User: What surface does this minibinder cover on the Treponema Tfp pilus assembly protein PilF?

Target: MKLKKSFWAKFSALALTVLLTSCASTNLSVPVPGQGAIKTRNIYAEYYTLGESYFKLEDYKKAAEYYELAMRKKEQYWAAYYKLAKCYVFTSDWNNALPMYKKILERDPENASLKASLAYIYSMKGEFSNSIQIYEELLLQQPHNQDYLENYLAVMAADDKKFEKKHAEKFTQAYETLKEEYPENKNLKTFEDKYKELMKIKDEEPETSEETESTEASS

Starting binder: SDDEKIERLVAQYVAAVKAFRASRTPEDRKEAESLFFQLFVAGPEAAKEALAQHELLFKGDDDDDN

A model of the two together, with the target as the first chain:
């Protein structure tokens, strides 16, 4: 029960070396009791299975190593590729995750879950415009999706440098949609301060900016 | 100050992730997610660092995993 607490690379490497020494004896040249010659034929499937085991243990760095080995066999390639990409997300390796998720999405372009993962990866890389664009596409298809609304709001709020009127309108509309459809959503409080700030700016400049039709001086 | 708010949110996020890892309940997951959103809005670089050290399970395509 305590084995999962200590998976820092250095401690994990030592602990996993001891475990893997007992498992690494499945190398083709080293016999393992009860595992005779039949294991040598399944080496790439065994790599994938080891990757799955480390993934369940939340050792995503070690899982990735085994998924990379499993990818050397054509039949395992795409299953292992996808799992490897998830390992990179779970280890915050956005630079490796991004091109992999793009390639996976090319093979399955209708998959909204993969698009959402790609948008998340962009947001964690600070590429907010790309992330916002994908969430807008997702929300066009699923306008009531709570997770997409929350993530869309979060990315727009984090993109502080883009204090444009269109950005403010999109934020305001998405916040109001989230509040109307999910009034018990605890993340509404997170976005409320930004929403109030945007509404104060709207109230402070109604006459000089002429952005709205309702200004007294019709331009 | 903004730095003090970010430091407080990091500490709260870390505690919430530890609570979720121990309990695995939906309530504890929601609390950690709410704190992550607050932290990300307040300071996206600090949120990125906190996530790298105290990972909350990625929510996206995990639902499609077999």
């Amino acid at each position: 029960m305590k084995l999962k607490k200590s998976f820092w690379a250095k401690f994990s490497a030592l602990a996993l070396t001891v475990l893997l020494t007992s498992c690494a004896s499945t190398n083709l040249s080293v016999p393992v009791p009860g595992q005779g010659a039949i294991k040598t034929r399944n080496i790439y499937a065994e790599y994938y299975t080891l990757g799955e085991s480390y993934f369940k243990l939340e050792d995503y760095k070690k899982a990735a190593e085994y998924y990379e080995l499993a990818m050397r066999k054509k039949e395992q390639y795409w299953a292992a590729y996808y799992k490897l990409a998830k390992c990179y997300v779970f280890t915050s390796d956005w630079n490796n995750a991004l091109p992999m998720y793009k390639k996976i999405l090319e093979r399955d372009p209708e998959n909204a879950s993969l698009k959402a993962s790609l948008a998340y990866i962009y947001s964690m890389k600070g590429e907010f415009s790309n992330s916002i664009q994908i969430y807008e596409e997702l929300l066009l298809q699923q306008p009531h999706n709570q997770d997409y609304l929350e993530n869309y709001l979060a990315v727009m709020a984090a993109d502080d440098k883009k204090f444009e009127k269109k950005h403010a309108e999109k934020f305001t509309q998405a916040y109001e949609t989230l509040k109307e459809e999910y009034p018990e959503n605890k993340n509404l409080k997170t976005f409320e301060d930004k929403y109030k700030e945007l509404m104060k700016i709207k109230d402070e400049e109604p006459e000089t900016s002429e952005e709205t039709e309702s200004t007294e001086a019709s331009s | 100050s903004d730095d003090e708010k970010i430091e407080r949110l990091v500490a709260q996020y870390v505690a919430a992730v530890k609570a979720f890892r121990a309990s695995r309940t939906p309530e504890d997951r929601k609390e950690a997610e709410s704190l992550f959103f607050q932290l990300f809005v307040a300071g996206p670089e600090a949120a990125k660092e906190a996530l790298a050290q105290h990972e909350l399970l990625f929510k996206g395509d995990d639902d499609d995993d077999n």

Model: It covers a mostly helical surface where nonpolar patches lie among charged side chains. Binder helices 2 and 3 sit around target M124, A154 and A158, while the following loop and helix 4 reach target F90, Y120 and K86. All structures and outcomes here are computed predictions, plausible but unconfirmed by measurement.

User: With the start as the reference, what does R24K do?

Model: Predicted binding is unchanged. Binder R24, in a loop, forms a salt bridge with target E58. Lysine keeps the charge but loses the bridge, which therefore seems dispensable. The swap is not kept.

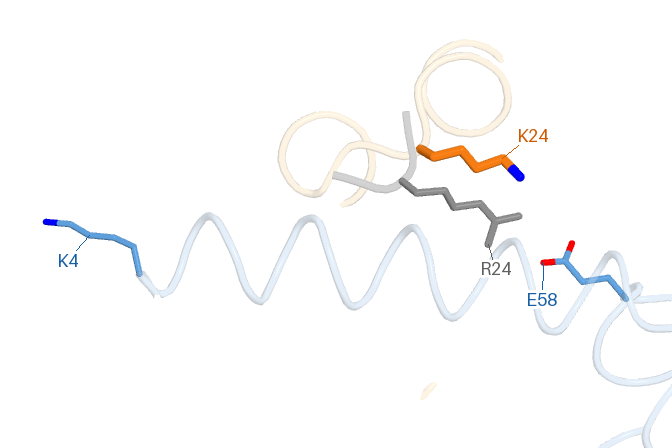
R24K near target K4 and E58, with the old side chain gray, the new one orange and target residues blue. Dashes in these pictures mark polar contacts in a single prediction; the description keeps to bonds found in a majority of the models.

User: And R21Q/R24F/D62G?

Model: This candidate is predicted to diminish binding and is dropped. Of these binder residues, only R24 has a steady partner beforehand, unlike R21 in helix 1 and D62 in helix 4. The variant cannot be placed reliably, and no single swap can be blamed.

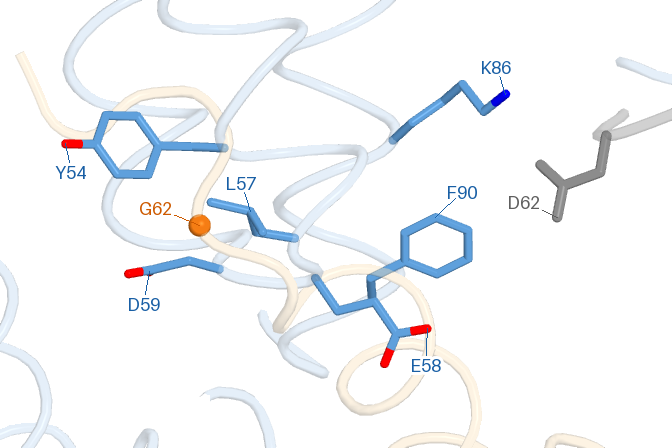
D62G overlaid on the earlier pose, with target Y54, L57, E58, D59, K86 and F90.

User: What about D64S?

Model: Predicted affinity holds level, so the reference stays. In helix 4, the aspartate only grazes target S113. With serine, the binder shifts and this position has no lasting contact.

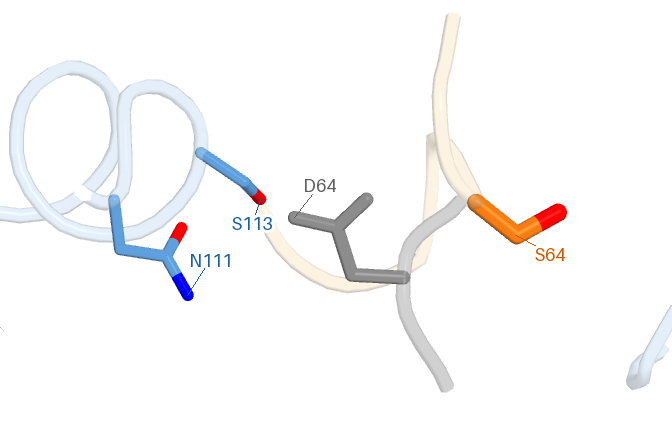
D64S beside target N111 and S113.

User: How does D62A fare?

Model: The modelled interaction is about as strong, and the swap is set aside. Neither side chain engages the target steadily, so the charge here appears to matter little.

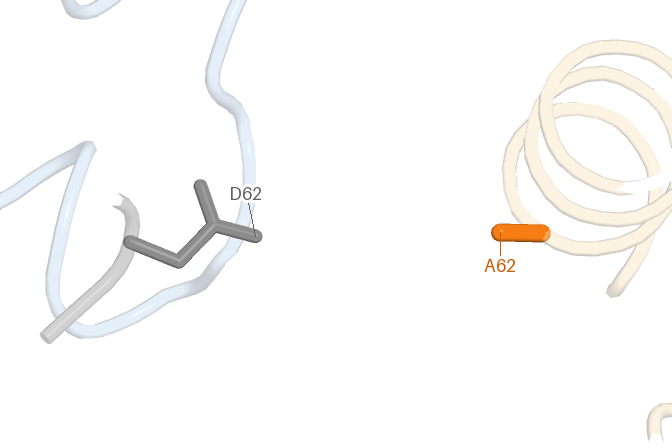
D62A, with the old binder overlaid on the new pose.

User: What happens with F36I?

Model: Predicted affinity decreases sharply, so F36 stays. Its ring, on helix 2, rests against target M124, whereas the isoleucine variant has no dependable placement. Aromatic rings pair well with methionine, and a shorter, branched side chain may fail to reproduce that fit.

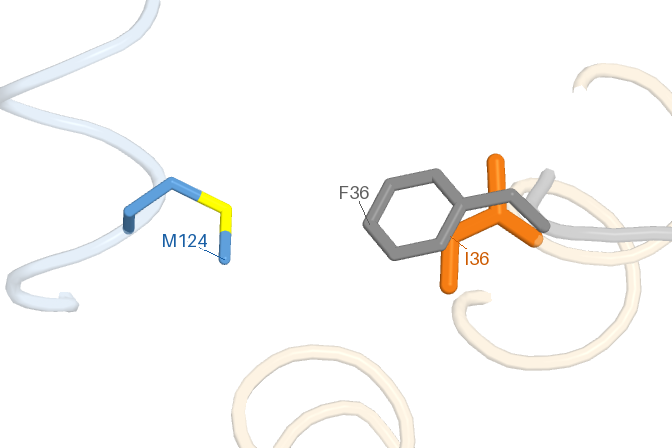
F36I overlaid on the earlier pose, beside target M124.

User: And F58S?

Model: Predicted binding is essentially unchanged, leaving the reference in place. This loop phenylalanine lies against target V89, F90, S117 and Y120. Serine gives up those contacts as the binder shifts, and the contacts do not explain why that costs so little.

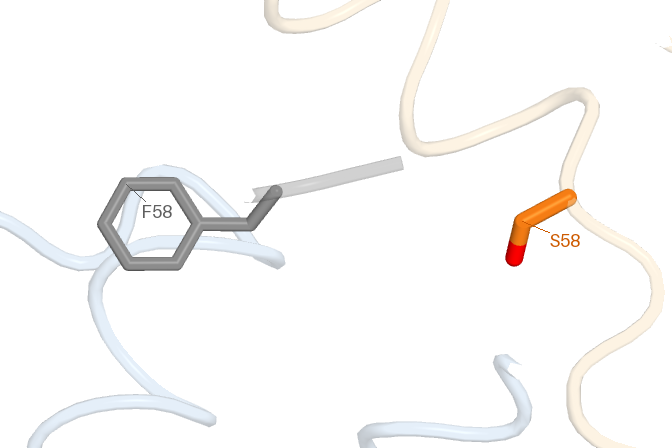
F58S, with the old binder superimposed on the new pose.

User: What does Q38V/G60P/D64P do?

Model: It brings a large predicted loss and is discarded. In the reference, helix 2's Q38 leans on target T190, G60 makes a backbone hydrogen bond to target S113, and D64 brushes that serine. The variant's position is uncertain. Prolines might distort the backbone around helix 4, but the swaps' effects cannot be separated.

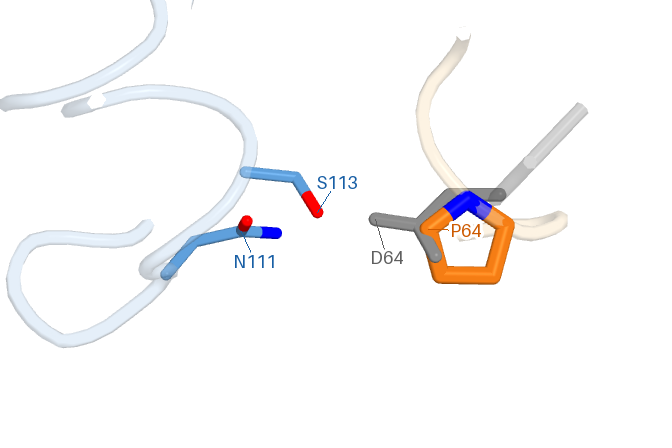
D64P near target N111 and S113.

User: How about F40L?

Model: Predicted binding is greatly reduced, so F40 remains. From helix 2, it nestles against target S123, A154 and A158, while the leucine variant yields no trustworthy pose. Those small target residues probably leave a hollow that a broad ring fills better.

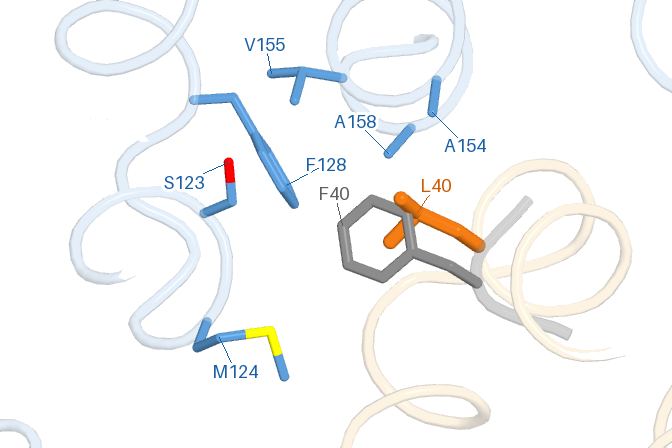
F40L among target S123, M124, F128, A154, V155 and A158.

User: And K59N/D61E/D62L?

Model: Predicted affinity is about the same, and the reference stands. The binder shifts, losing loop residue K59's salt bridge to target D147 and helix 4 residue D61's hydrogen bond to target Y101. N59 skims target F90, E61 has no stable partner, and L62 meets target E58. Losses and gains may offset each other.

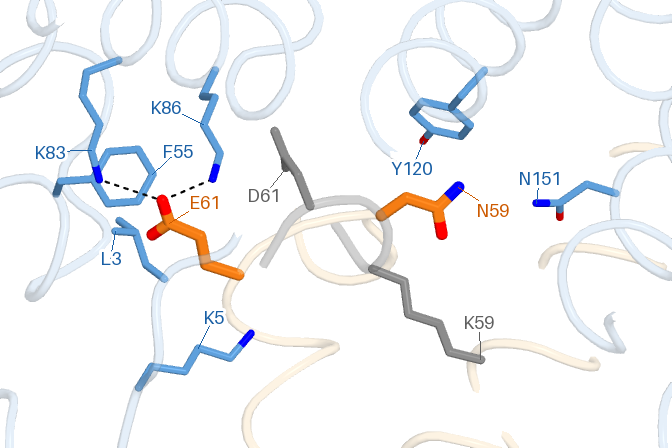
D61E and K59N, with the old binder overlaid on the new pose, near target residues including F55, K83, K86, Y120 and N151.

User: What does F37L do?

Model: The modelled interaction gets much stronger, and this candidate becomes the reference. On helix 2, F37 contacts target E150, A154 and N187. Leucine keeps A154 and N187 but trades E150 for target F191 as the binder resettles. A smaller hydrophobic side chain plausibly seats better here, with a nonpolar neighbor replacing a charged one.

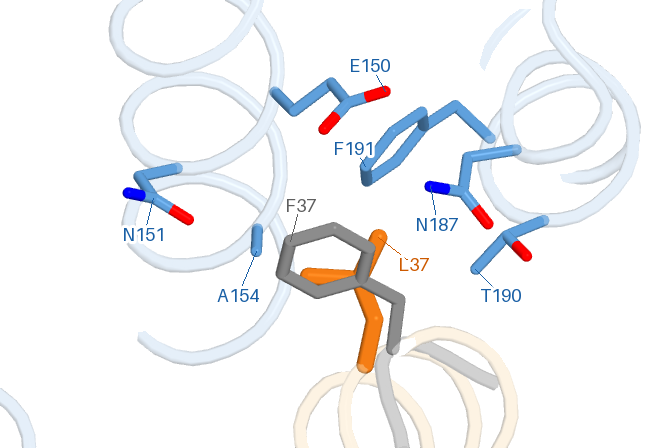
F37L with target E150, N151, A154, N187, T190 and F191.

User: On that background, what about L57K?

Model: There is no appreciable predicted gain or loss, so it is not adopted. The pose moves, but neither residue at this loop position holds on to the target.

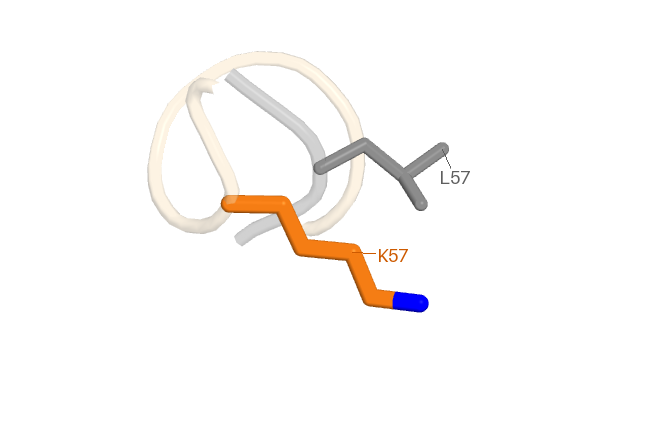
A close-up of L57K.

User: And K48I?

Model: Predicted binding stays level, and K48 is retained. In the current reference, this helix 3 lysine only brushes target M124, while isoleucine packs against it. As the pose shifts, binder F58 gains target Y120 and D61 hydrogen-bonds to target S117, but F40 loses target S123, perhaps cancelling the benefit.

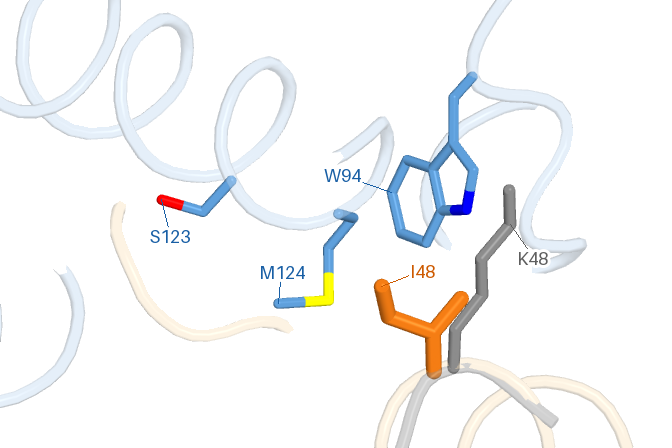
K48I beside target W94, S123 and M124.

User: How does L57K/F58P/D61F fare?

Model: It is predicted to boost binding and becomes the reference. In a shifted pose, K57 forms a salt bridge with target E58, hydrogen-bonds to target Y60 and rests on target F90. Where F58 meets target E58, P58 lies on target V89, F90 and Y120. Replacing an unengaged aspartate, F61 covers target V89, F90, Y101, S117 and Y120, with a backbone hydrogen bond to target K86. Binder K59 also gains salt bridges to target D147 and E150.

Covering this aromatic-rich patch with nonpolar side chains is a likely benefit, though no swap earns sole credit. L57K alone is neutral, so any contribution from it seems to depend on its companions.

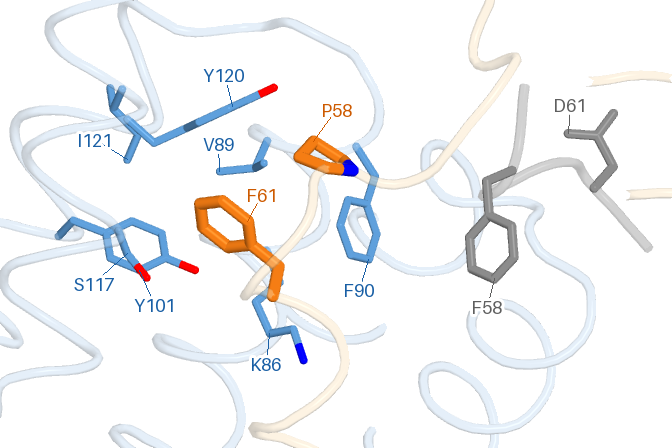
D61F and F58P, with the old binder overlaid on the new pose, near target K86, V89, F90, Y101, S117, Y120 and I121.

User: What about S34T/F40M/D64N?

Model: Predicted affinity decreases steeply, and the candidate is dropped. On helix 2, S34's hydrogen bond to target N187 gives way to glancing contact, and M40 keeps only target M124 from the ring's former site. N64 loses the aspartate's hydrogen bond to target Y82. The binder shifts and L37 loses its packing, while new salt bridges link binder R21 and R24 to target E58, and binder K30 to target E150. Given F40L, losing the ring is a reasonable suspect, though it is not isolated here.

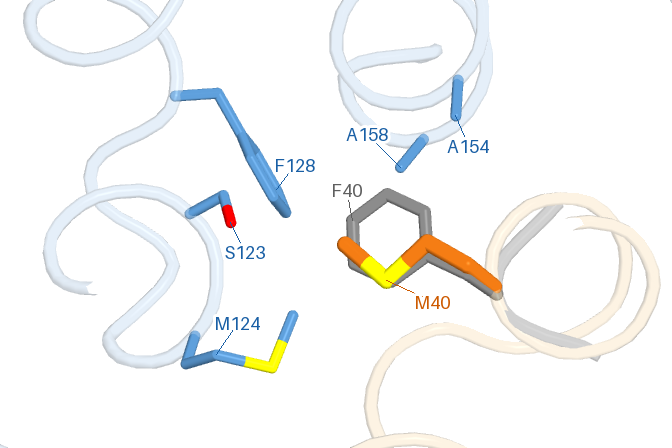
F40M, with the old binder overlaid on the new pose, among target S123, M124, F128, A154 and A158.

User: And E55P?

Model: Predicted binding is improved, and the swap is carried forward. The loop glutamate has no steady partner in the reference. Proline lightly touches target F90, and binder R24 regains its salt bridge with target E58. These contacts explain little, but proline may stiffen the loop in a suitable shape.

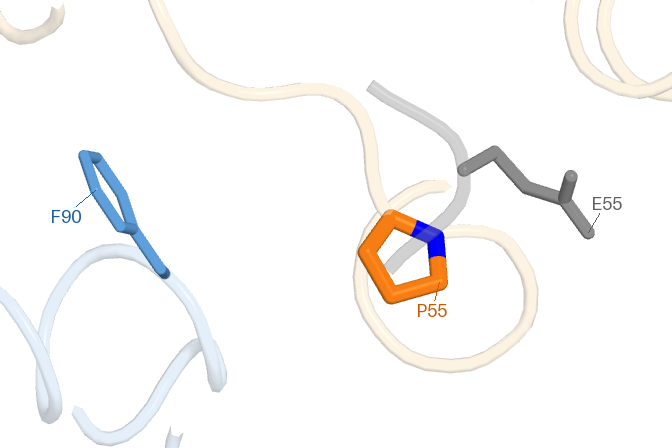
E55P beside target F90.

User: Which candidate ranks highest overall?

Model: F37L/E55P/L57K/F58P/D61F does, with a large predicted gain over the start and a confidently modelled interface.

Its sequence: SDDEKIERLVAQYVAAVKAFRASRTPEDRKEAESLFLQLFVAGPEAAKEALAQHPLKPKGFDDDDN

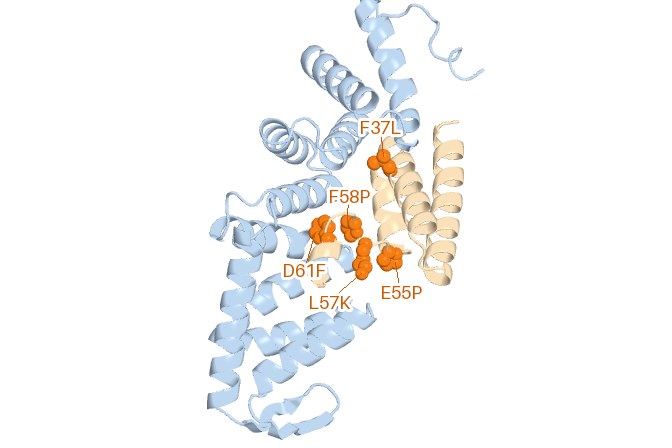
The final complex, with the target pale blue, the binder pale orange and side chains that differ from the start as orange spheres.

User: What does this target want from a binder?

Model: The predictions favor a closely fitted hydrophobic face on binder helix 2: phenylalanine at 36 against target M124, phenylalanine at 40 by target A154 and A158, and leucine at 37 reaching target F191. Further along, they favor K57, P58 and F61 together around target F90, plus proline at 55.

They argue against replacing the rings at 36 and 40 with aliphatic side chains and, less clearly, against prolines at 60 and 64. Individual salt bridges appear less important, and extra ones are not expected to make up for lost helix 2 packing.